The starting design is a nanobody modelled against a largely helical patch of a type II/IV secretion system protein from Sulfobacillus thermosulfidooxidans.

Target sequence: MTTTVSLSMWDLVDQQILSAETAYRLVTHVRQHHRLLVTGSSGTGKTTLLRALLHESLMPDQSVVIVQPLNEWPSLPGARDLRITGPLTMSTLDLVQTISPDYVIIDHEGDGSEILHAVVHHPYPGLLMTWNTGIQRDPAILKAWDLVVRCSRDVHYRRTVEIIHDMAIDNL

Starting nanobody: QVQLVESGGGLVQPGGRLRLSCAASGFNVGRTTMQWYRQSPGTERELVAAIFGFPSEPDYGDSVKGRFTISRDNAKTTVYLEMNSLKPEDTATYYCSAYSGGEEYWGRGTQVTVSS

In silico complex, binder last:
């Protein structure tokens, strides 16, 4: 069992995983309940980034639904959170829409286009979702997201985060 | 160890002003989200104001927008709540809180009473 210490956005900037400017853009989007897709292979820090963003954005009176394959997310201080553990299904997406939380976290290693298309038909505000592969340049998929981010490793195996699509700037 | 100590409460007339202070220790105040809550007897605790750790921006509950200002002084490791145009409904115990190391910490509170 590994004791997990949540990294803050400051920790990520201090470790040069992303620039302060990129961190500012990410947090600003999340606080506005925009929709964020975080892409990248396993082990590139997608979950770490989502936790840091939520920690810097979530007000204590707000609600969160966390959809995860295993129960690995730590407690969210002061928040009303609900954990849905297991496979991501259409009935899960319908349930989340009925709950209507302030934030939706879909921390799954999805790799099928059908699930991504299903998520775009559930237009939750404040959606933070991980995706294990790159996305196709499909206008219908891209316009569902305010921000798309890629987590990767550089040639020295250091984690990096870059914005690859920002709806406010890309003007699609 | 984390400590939060509020001060600056008191009795004030309607329309008056007060400045609350939250002296903090045991963590990096400038990089930590700090909050003010208030509670009257028989009510739920209400978020009044927050100042985020990154970026360091304020946010306010609707009932106090335009009247209250949250700020911090990193050199003094202190968070402030400037309270203007006070109303009887602002009467409450005010609590400072912080999230640090995966835990949420609270002060003991300071009483604010707005009465003529």
């Amino acid at each position: 069992m590994t004791t997990t210490v949540s990294l803050s956005m400051w920790d990520l900037v201090d470790q040069q995983i992303l620039s302060a400017e990129t961190a500012y853009r990410l947090v600003t989007h999340v606080r506005q309940h925009h929709r964020l897709l975080v892409t990248g292979s396993s082990g590139t820090g997608k979950t770490t980034l989502l936790r840091a963003l939520l920690h810097e954005s979530l007000m204590p009176d707000q609600s969160v639904v966390i959809v995860q394959p295993l129960n690995e997310w730590p407690s969210l201080p002061g928040a009303r959170d609900l954990r849905i553990t297991g496979p991501l299904t259409m009935s899960t997406l319908d349930l989340v829409q009925t709950i209507s939380p302030d934030y939706v976290i879909i921390d799954h290693e999805g790799d099928g286009s059908e699930i991504l298309h299903a998520v775009v038909h559930h237009p939750y505000p404040g959606l933070l979702m991980t995706w294990n592969t790159g996305i196709q340049r499909d206008p219908a998929i891209l316009k569902a997201w305010d921000l798309v981010v890629r987590c990767s490793r550089d040639v020295h195996y250091r984690r990096t985060v870059e914005i690859i699509h920002d709806m406010a700037i890309d003007n699609l | 160890q984390v400590q939060l100590v509020e001060s600056g409460g008191g009795l004030v007339q309607p329309g008056g002003r007060l400045r609350l202070s939250c002296a903090a220790s045991g963590f990096n105040v400038g990089r930590t989200t700090m909050q003010w809550y208030r509670q009257s007897p028989g009510t739920e605790r209400e978020l009044v104001a927050a100042i985020f750790g990154f970026p360091s921006e304020p946010d306010y509950g609707d009932s106090v927008k335009g009247r209250f200002t949250i700020s911090r002084d990193n050199a003094k490791t202190t968070v402030y709540l400037e309270m203007n145009s006070l109303k009887p409904e602002d009467t409450a115990t005010y609590y400072c809180s912080a999230y640090s190391g995966g835990e949420e910490y609270w002060g003991r509170g300071t009483q604010v009473t707005v009465s003529s």

Numbering is sequential along each chain. CDR1 meets target Trp10 and Asp14, CDR2 lies across the helices and reaches target Met59, and CDR3 rests by target His55 and Pro77. All structures are computed, and every verdict on binding is a prediction drawn from a modelled interface, not a measurement. Each mutant is built on and compared with the template, the best nanobody so far.

Problem: Binder Arg31 packs against target Trp10 and forms a salt bridge with Asp14, while binder Asp59 grazes target Met59. What do Arg31Phe and Asp59Leu do?

Solution: They are predicted to destabilize the complex, so the template stays. No reliable pose emerges, but losing the salt bridge is a plausible cost.

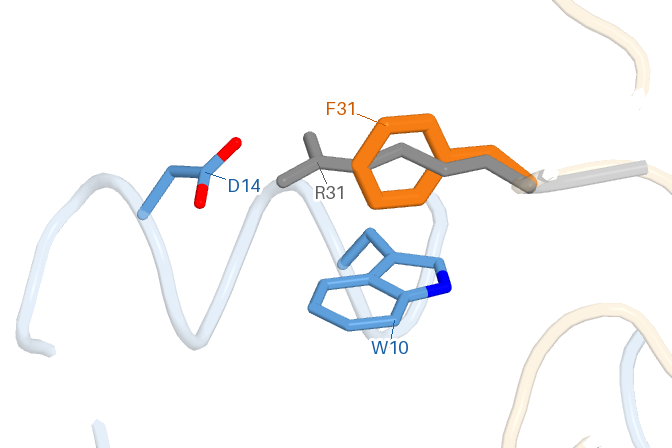
Arg31Phe is overlaid on the template's pose, with the old side chain gray, the new one orange, and target Trp10 and Asp14 blue. Only one of the repeated predictions is pictured each time, with dashes for its possible hydrogen bonds; the text goes by what most predictions agree on, which may be fewer bonds.

Problem: Asp59Glu lengthens the acid beside target Met59, and Tyr99Phe takes the hydroxyl off a CDR3 ring touching target His55 and Pro77. What follows?

Solution: Predicted stability is essentially unchanged, and neither is kept. Glu59 finds no steady partner, while Phe99 preserves the ring's contacts, suggesting that the hydroxyl matters little here.

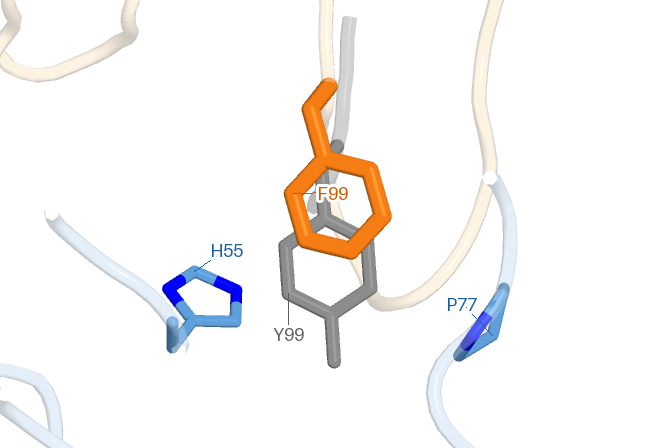
Tyr99Phe is shown with target His55 and Pro77.

Problem: In CDR2, Phe54 nestles among target Met9, Trp10, Ala23 and Tyr24. How does Phe54Trp fare alongside Asp59Lys, near target Met59?

Solution: This mutant is predicted to destabilize the complex and is dropped. Its placement is uncertain; tryptophan may be too bulky, or the charge reversal unfavorable.

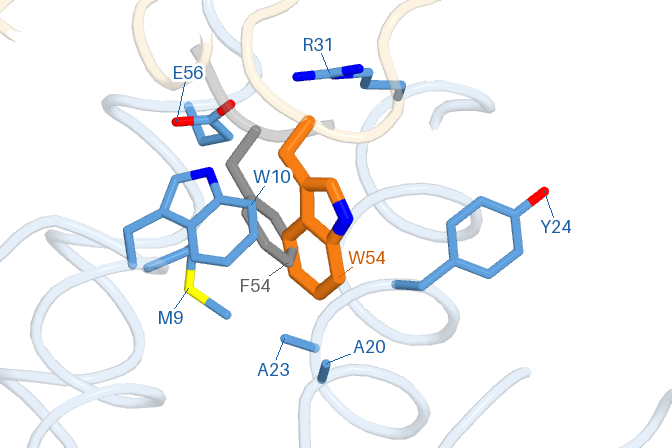
Phe54Trp appears among target Met9, Trp10, Ala23 and Tyr24.

Problem: Binder Pro55 touches target Tyr24 and Val27, and binder Tyr99 touches target His55 and Pro77. What comes of Pro55Val with Tyr99Lys?

Solution: The complex is predicted to be about as stable as before, and the template stands. Val55 adds contact with target Arg31 while Lys99 loses target Pro77, so gains and losses may cancel.

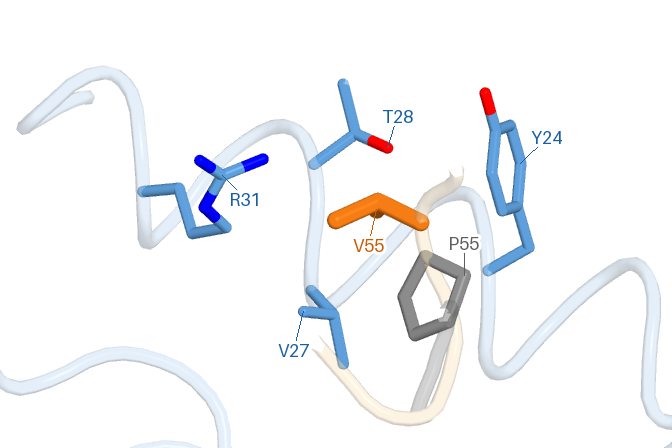
Pro55Val is drawn beside target Tyr24, Val27, Thr28 and Arg31.

Problem: Thr33 in CDR1 only brushes target Glu56, as binder Asp59 does target Met59. What happens with Thr33His and Asp59Ile?

Solution: Destabilization is predicted, and both are discarded. With no dependable pose, crowding by histidine and loss of the acid remain guesses.

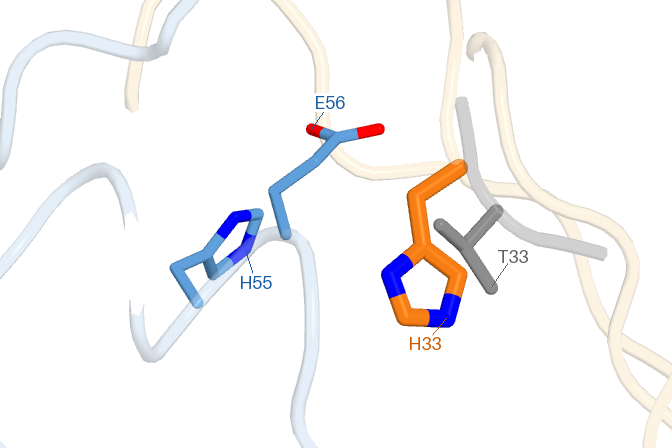
Thr33His is shown near target His55 and Glu56.

Problem: Arg31Asn replaces the partner of target Trp10 and Asp14, and Tyr99Leu the ring against target His55 and Pro77. What is the effect?

Solution: The pair is predicted to destabilize the complex and is not retained. The mutant's contacts are unclear, though a short, neutral asparagine cannot reproduce arginine's salt bridge.

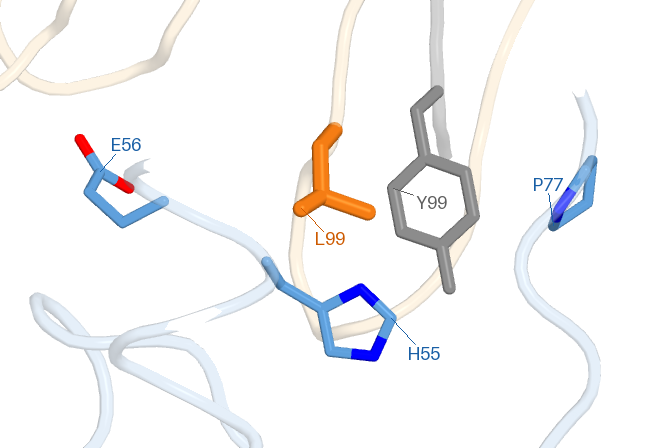
Tyr99Leu appears with target His55, Glu56 and Pro77.

Problem: Binder Arg31 and Phe54 both lean on target Trp10. How does the complex respond to Arg31Leu and Phe54Val?

Solution: It is predicted to be destabilized, leaving the template in place. The nanobody cannot be placed confidently; leucine lacks the charge, and valine may underfill the hydrophobic site.

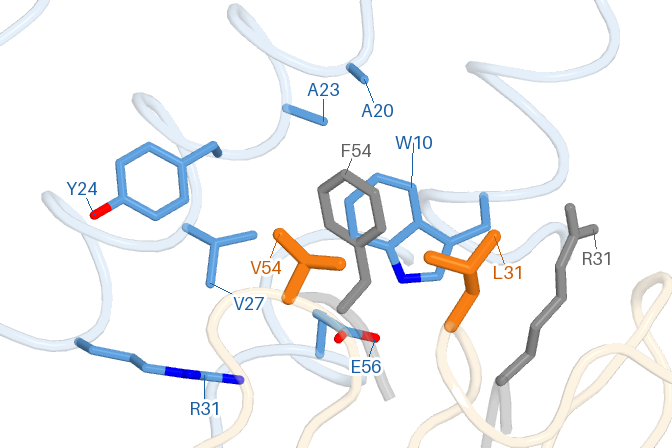
Phe54Val and Arg31Leu are shown with target Trp10, Ala23, Tyr24 and Val27.

Problem: Thr33Asn puts an amide beside target Glu56, and Phe54Met puts a flexible chain where the ring met target Met9, Trp10, Ala23 and Tyr24. What results?

Solution: These mutations are predicted to stabilize the complex, and both enter the template. Asn33 hydrogen-bonds to the backbone of target Glu56, and Met54 fits against target Met9, Trp10, Ala23 and Glu56. The new bond, the adaptable packing or both could be responsible.

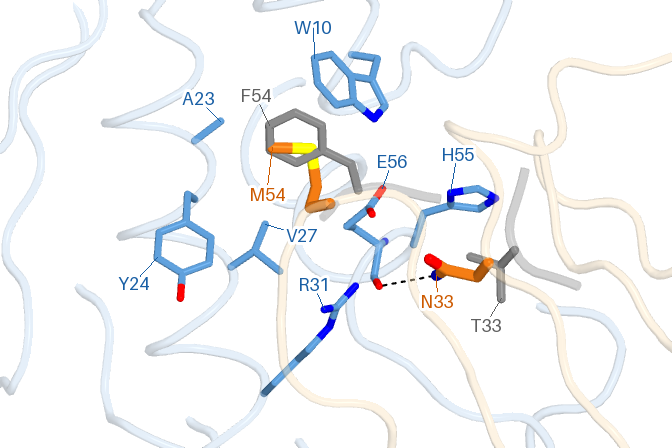
Phe54Met and Thr33Asn are drawn with target Trp10, Ala23 and Glu56.

Problem: Binder Gln35 skims target Met59 and Pro60, and binder Arg31 still engages target Trp10 and Asp14. What about Arg31Phe with Gln35Val?

Solution: A large destabilization is predicted, so neither carries forward. No trustworthy pose is available, but the missing salt bridge is again a suspect.

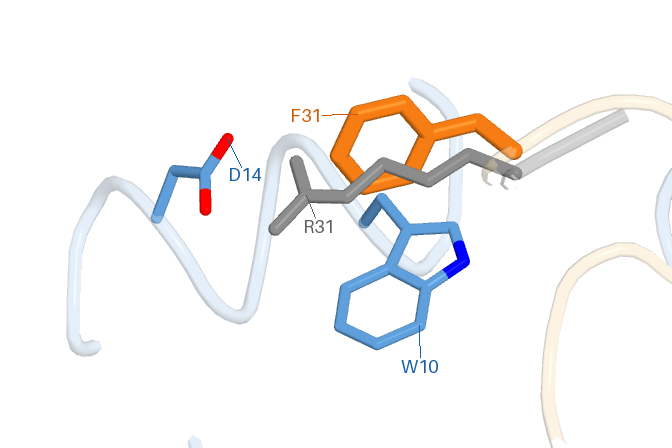
Arg31Phe is overlaid on the template's pose beside target Trp10 and Asp14.

Problem: In CDR3, Tyr99 touches target His55 and Pro77, hydrogen-bonding to the latter's backbone, and Glu104 also touches that proline. What do Tyr99Lys and Glu104Gln bring?

Solution: They are predicted to stabilize the complex and join the template. Lys99 stays against target His55 and bonds to the backbone of Leu58, while Gln104 shifts to target Pro60. Lysine's amine suits backbone carbonyls, but Tyr99Lys was earlier part of a neutral pair, so any benefit may depend on its neighbors.

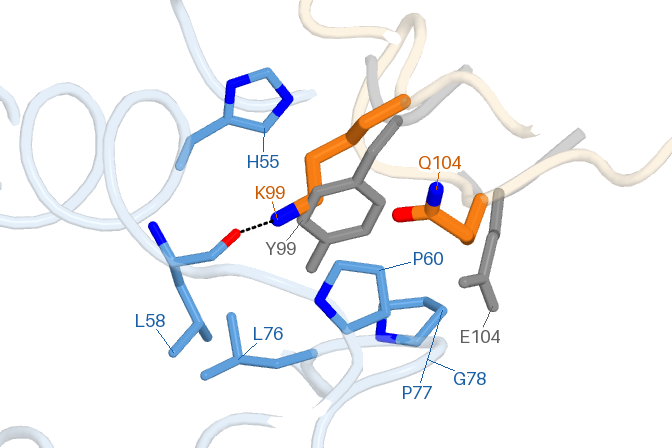
Tyr99Lys and Glu104Gln appear with target His55, Leu58, Pro60 and Pro77.

Problem: Binder Gly53 lightly contacts target Trp10 and Glu56, and binder Met54 now lies against target Trp10, Ala23, Tyr24, Val27 and Glu56. How do Gly53Pro and Met54Thr fare?

Solution: The mutant is predicted to destabilize the complex greatly and is set aside. Its pose is unresolved; proline may distort the loop, and threonine may be too short and polar.

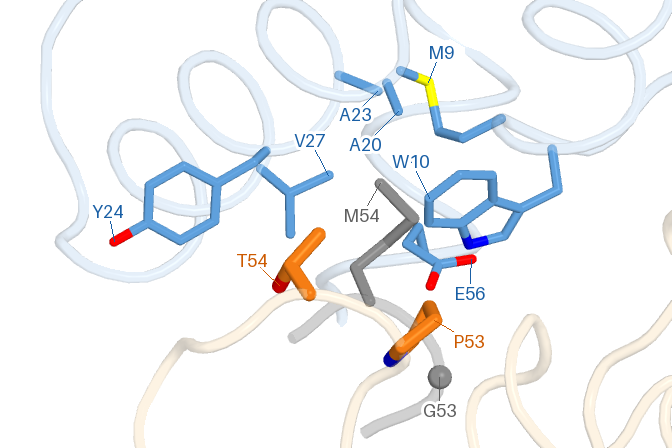
Met54Thr and Gly53Pro are shown with target Trp10, Ala23, Tyr24, Val27 and Glu56.

Problem: Gly53Ala adds a methyl near target Trp10 and Glu56, and Pro55Val replaces a residue now resting only on target Tyr24. What is expected?

Solution: Stabilization is predicted, and the template takes both. Ala53 only grazes target Trp10, but Val55 spreads over target Tyr24, Val27, Thr28 and Arg31, and binder Arg31 gains a backbone hydrogen bond with target Trp10. Broader packing may help, although Pro55Val's earlier neutral pairing suggests that alanine or the intervening mutations also matter.

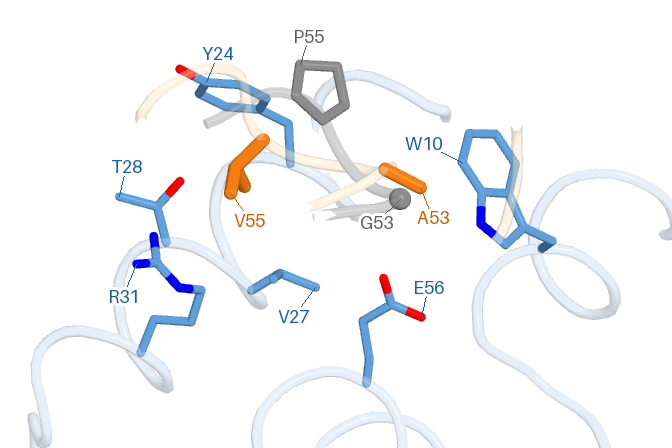
Pro55Val and Gly53Ala are drawn with target Trp10, Tyr24, Val27, Thr28 and Arg31.

Problem: Asn28 in CDR1 has no steady target contact, whereas binder Met54 sits among target Met9, Trp10, Ala23 and Val27. What do Asn28Thr and Met54Leu do?

Solution: They are predicted to destabilize the complex and are dropped. Thr28 remains unengaged, while Leu54 gains target Glu56 but loses Ala23 and Val27. Branched leucine probably lacks methionine's reach.

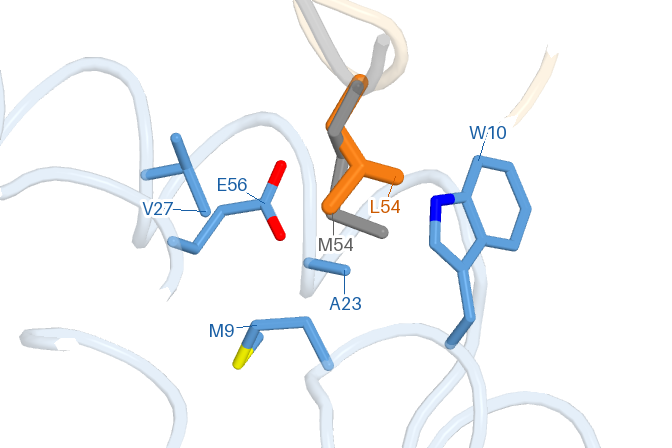
Met54Leu appears among target Met9, Trp10, Ala23, Val27 and Glu56.

Problem: In CDR2, Phe52 presses on target Arg31 and Met59, and Asp59 just reaches that arginine. What follows from Phe52Ser and Asp59Asn?

Solution: Strong destabilization is predicted, and the template holds. No convincing pose is found, but the mutant gives up both a broad hydrophobic surface and a potentially complementary charge.

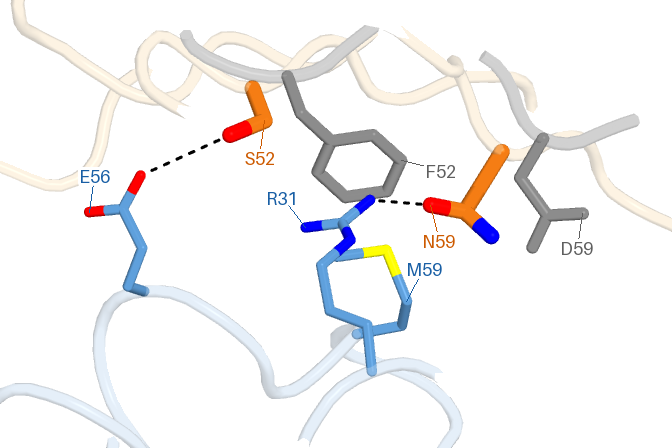
Phe52Ser and Asp59Asn are shown with target Arg31, Glu56 and Met59.

Problem: Ser56 in CDR2 makes glancing contact with target Tyr24. What does Ser56Asp do alone?

Solution: It is predicted to stabilize the complex and is adopted. Asp56 has no steady partner, and binder Lys99 loses hydrogen bonds to the backbone of target His55 and Leu58, so the contacts do not explain the gain.

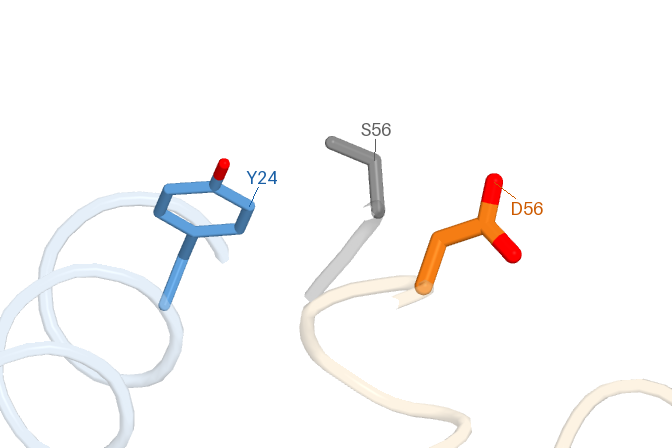
Ser56Asp is drawn beside target Tyr24.

Problem: Binder Arg31 holds target Trp10 and Asp14, and binder Phe52 covers target Arg31, Ser57, Leu58 and Met59. How do Arg31Ala and Phe52Met fare?

Solution: They are predicted to destabilize the complex severely, and neither is kept. Without a reliable pose, the lost salt bridge and lost ring are both plausible causes.

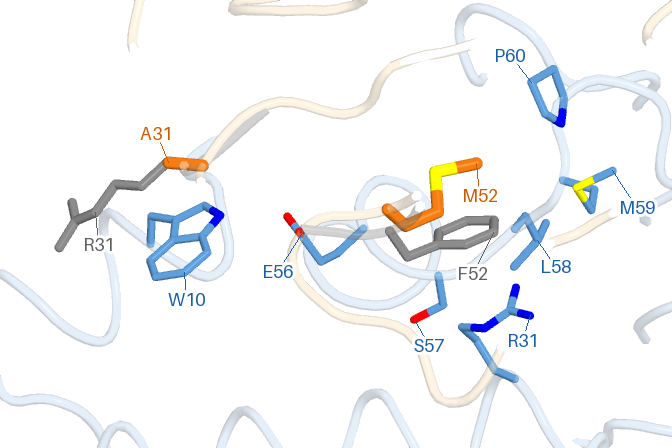
Phe52Met and Arg31Ala are overlaid on the template's pose near target Trp10, Arg31, Ser57, Leu58 and Met59.

The best design carries Thr33Asn, Gly53Ala, Phe54Met, Pro55Val, Ser56Asp, Tyr99Lys and Glu104Gln. Together they are predicted to stabilize the complex greatly relative to the start, with moderate confidence in the modelled interface.

Final nanobody: QVQLVESGGGLVQPGGRLRLSCAASGFNVGRTNMQWYRQSPGTERELVAAIFAMVDEPDYGDSVKGRFTISRDNAKTTVYLEMNSLKPEDTATYYCSAKSGGEQYWGRGTQVTVSS

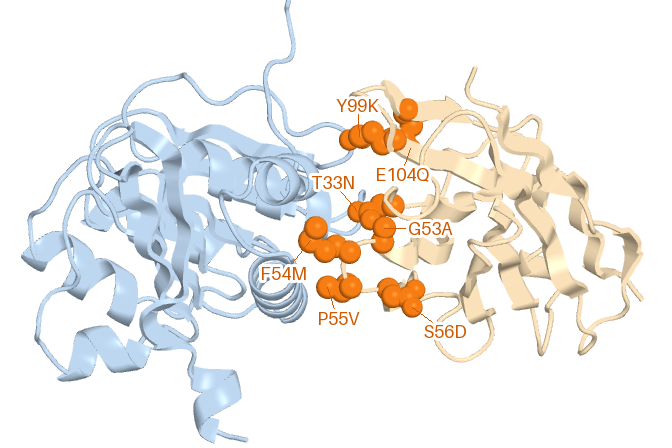
The final complex shows the target in pale blue, the binder in pale orange and the mutated side chains as orange spheres.

For this target, the predictions favor a hydrophobic CDR2: aromatic Phe52 against target Arg31 and Met59, flexible Met54 among target Met9, Trp10, Ala23 and Val27, and Val55 on target Tyr24 and Val27, with a small residue at binder position 53. Polar contacts surround it. Binder Arg31 pairs with target Asp14 and rests on Trp10, binder Glu57 and Asp59 pair with target Arg31, and binder Asn33 and Lys99 bond to the target backbone at Glu56 and Pro77, respectively. Binder Gln104 is favored in company with Lys99, and Asp56 is the only gain traced to a single mutation.

The predictions argue against replacing binder Arg31 or Phe52, removing the acid at 59, placing proline at 53, or putting tryptophan or a branched side chain at 54, though each of these warnings rests on paired mutations.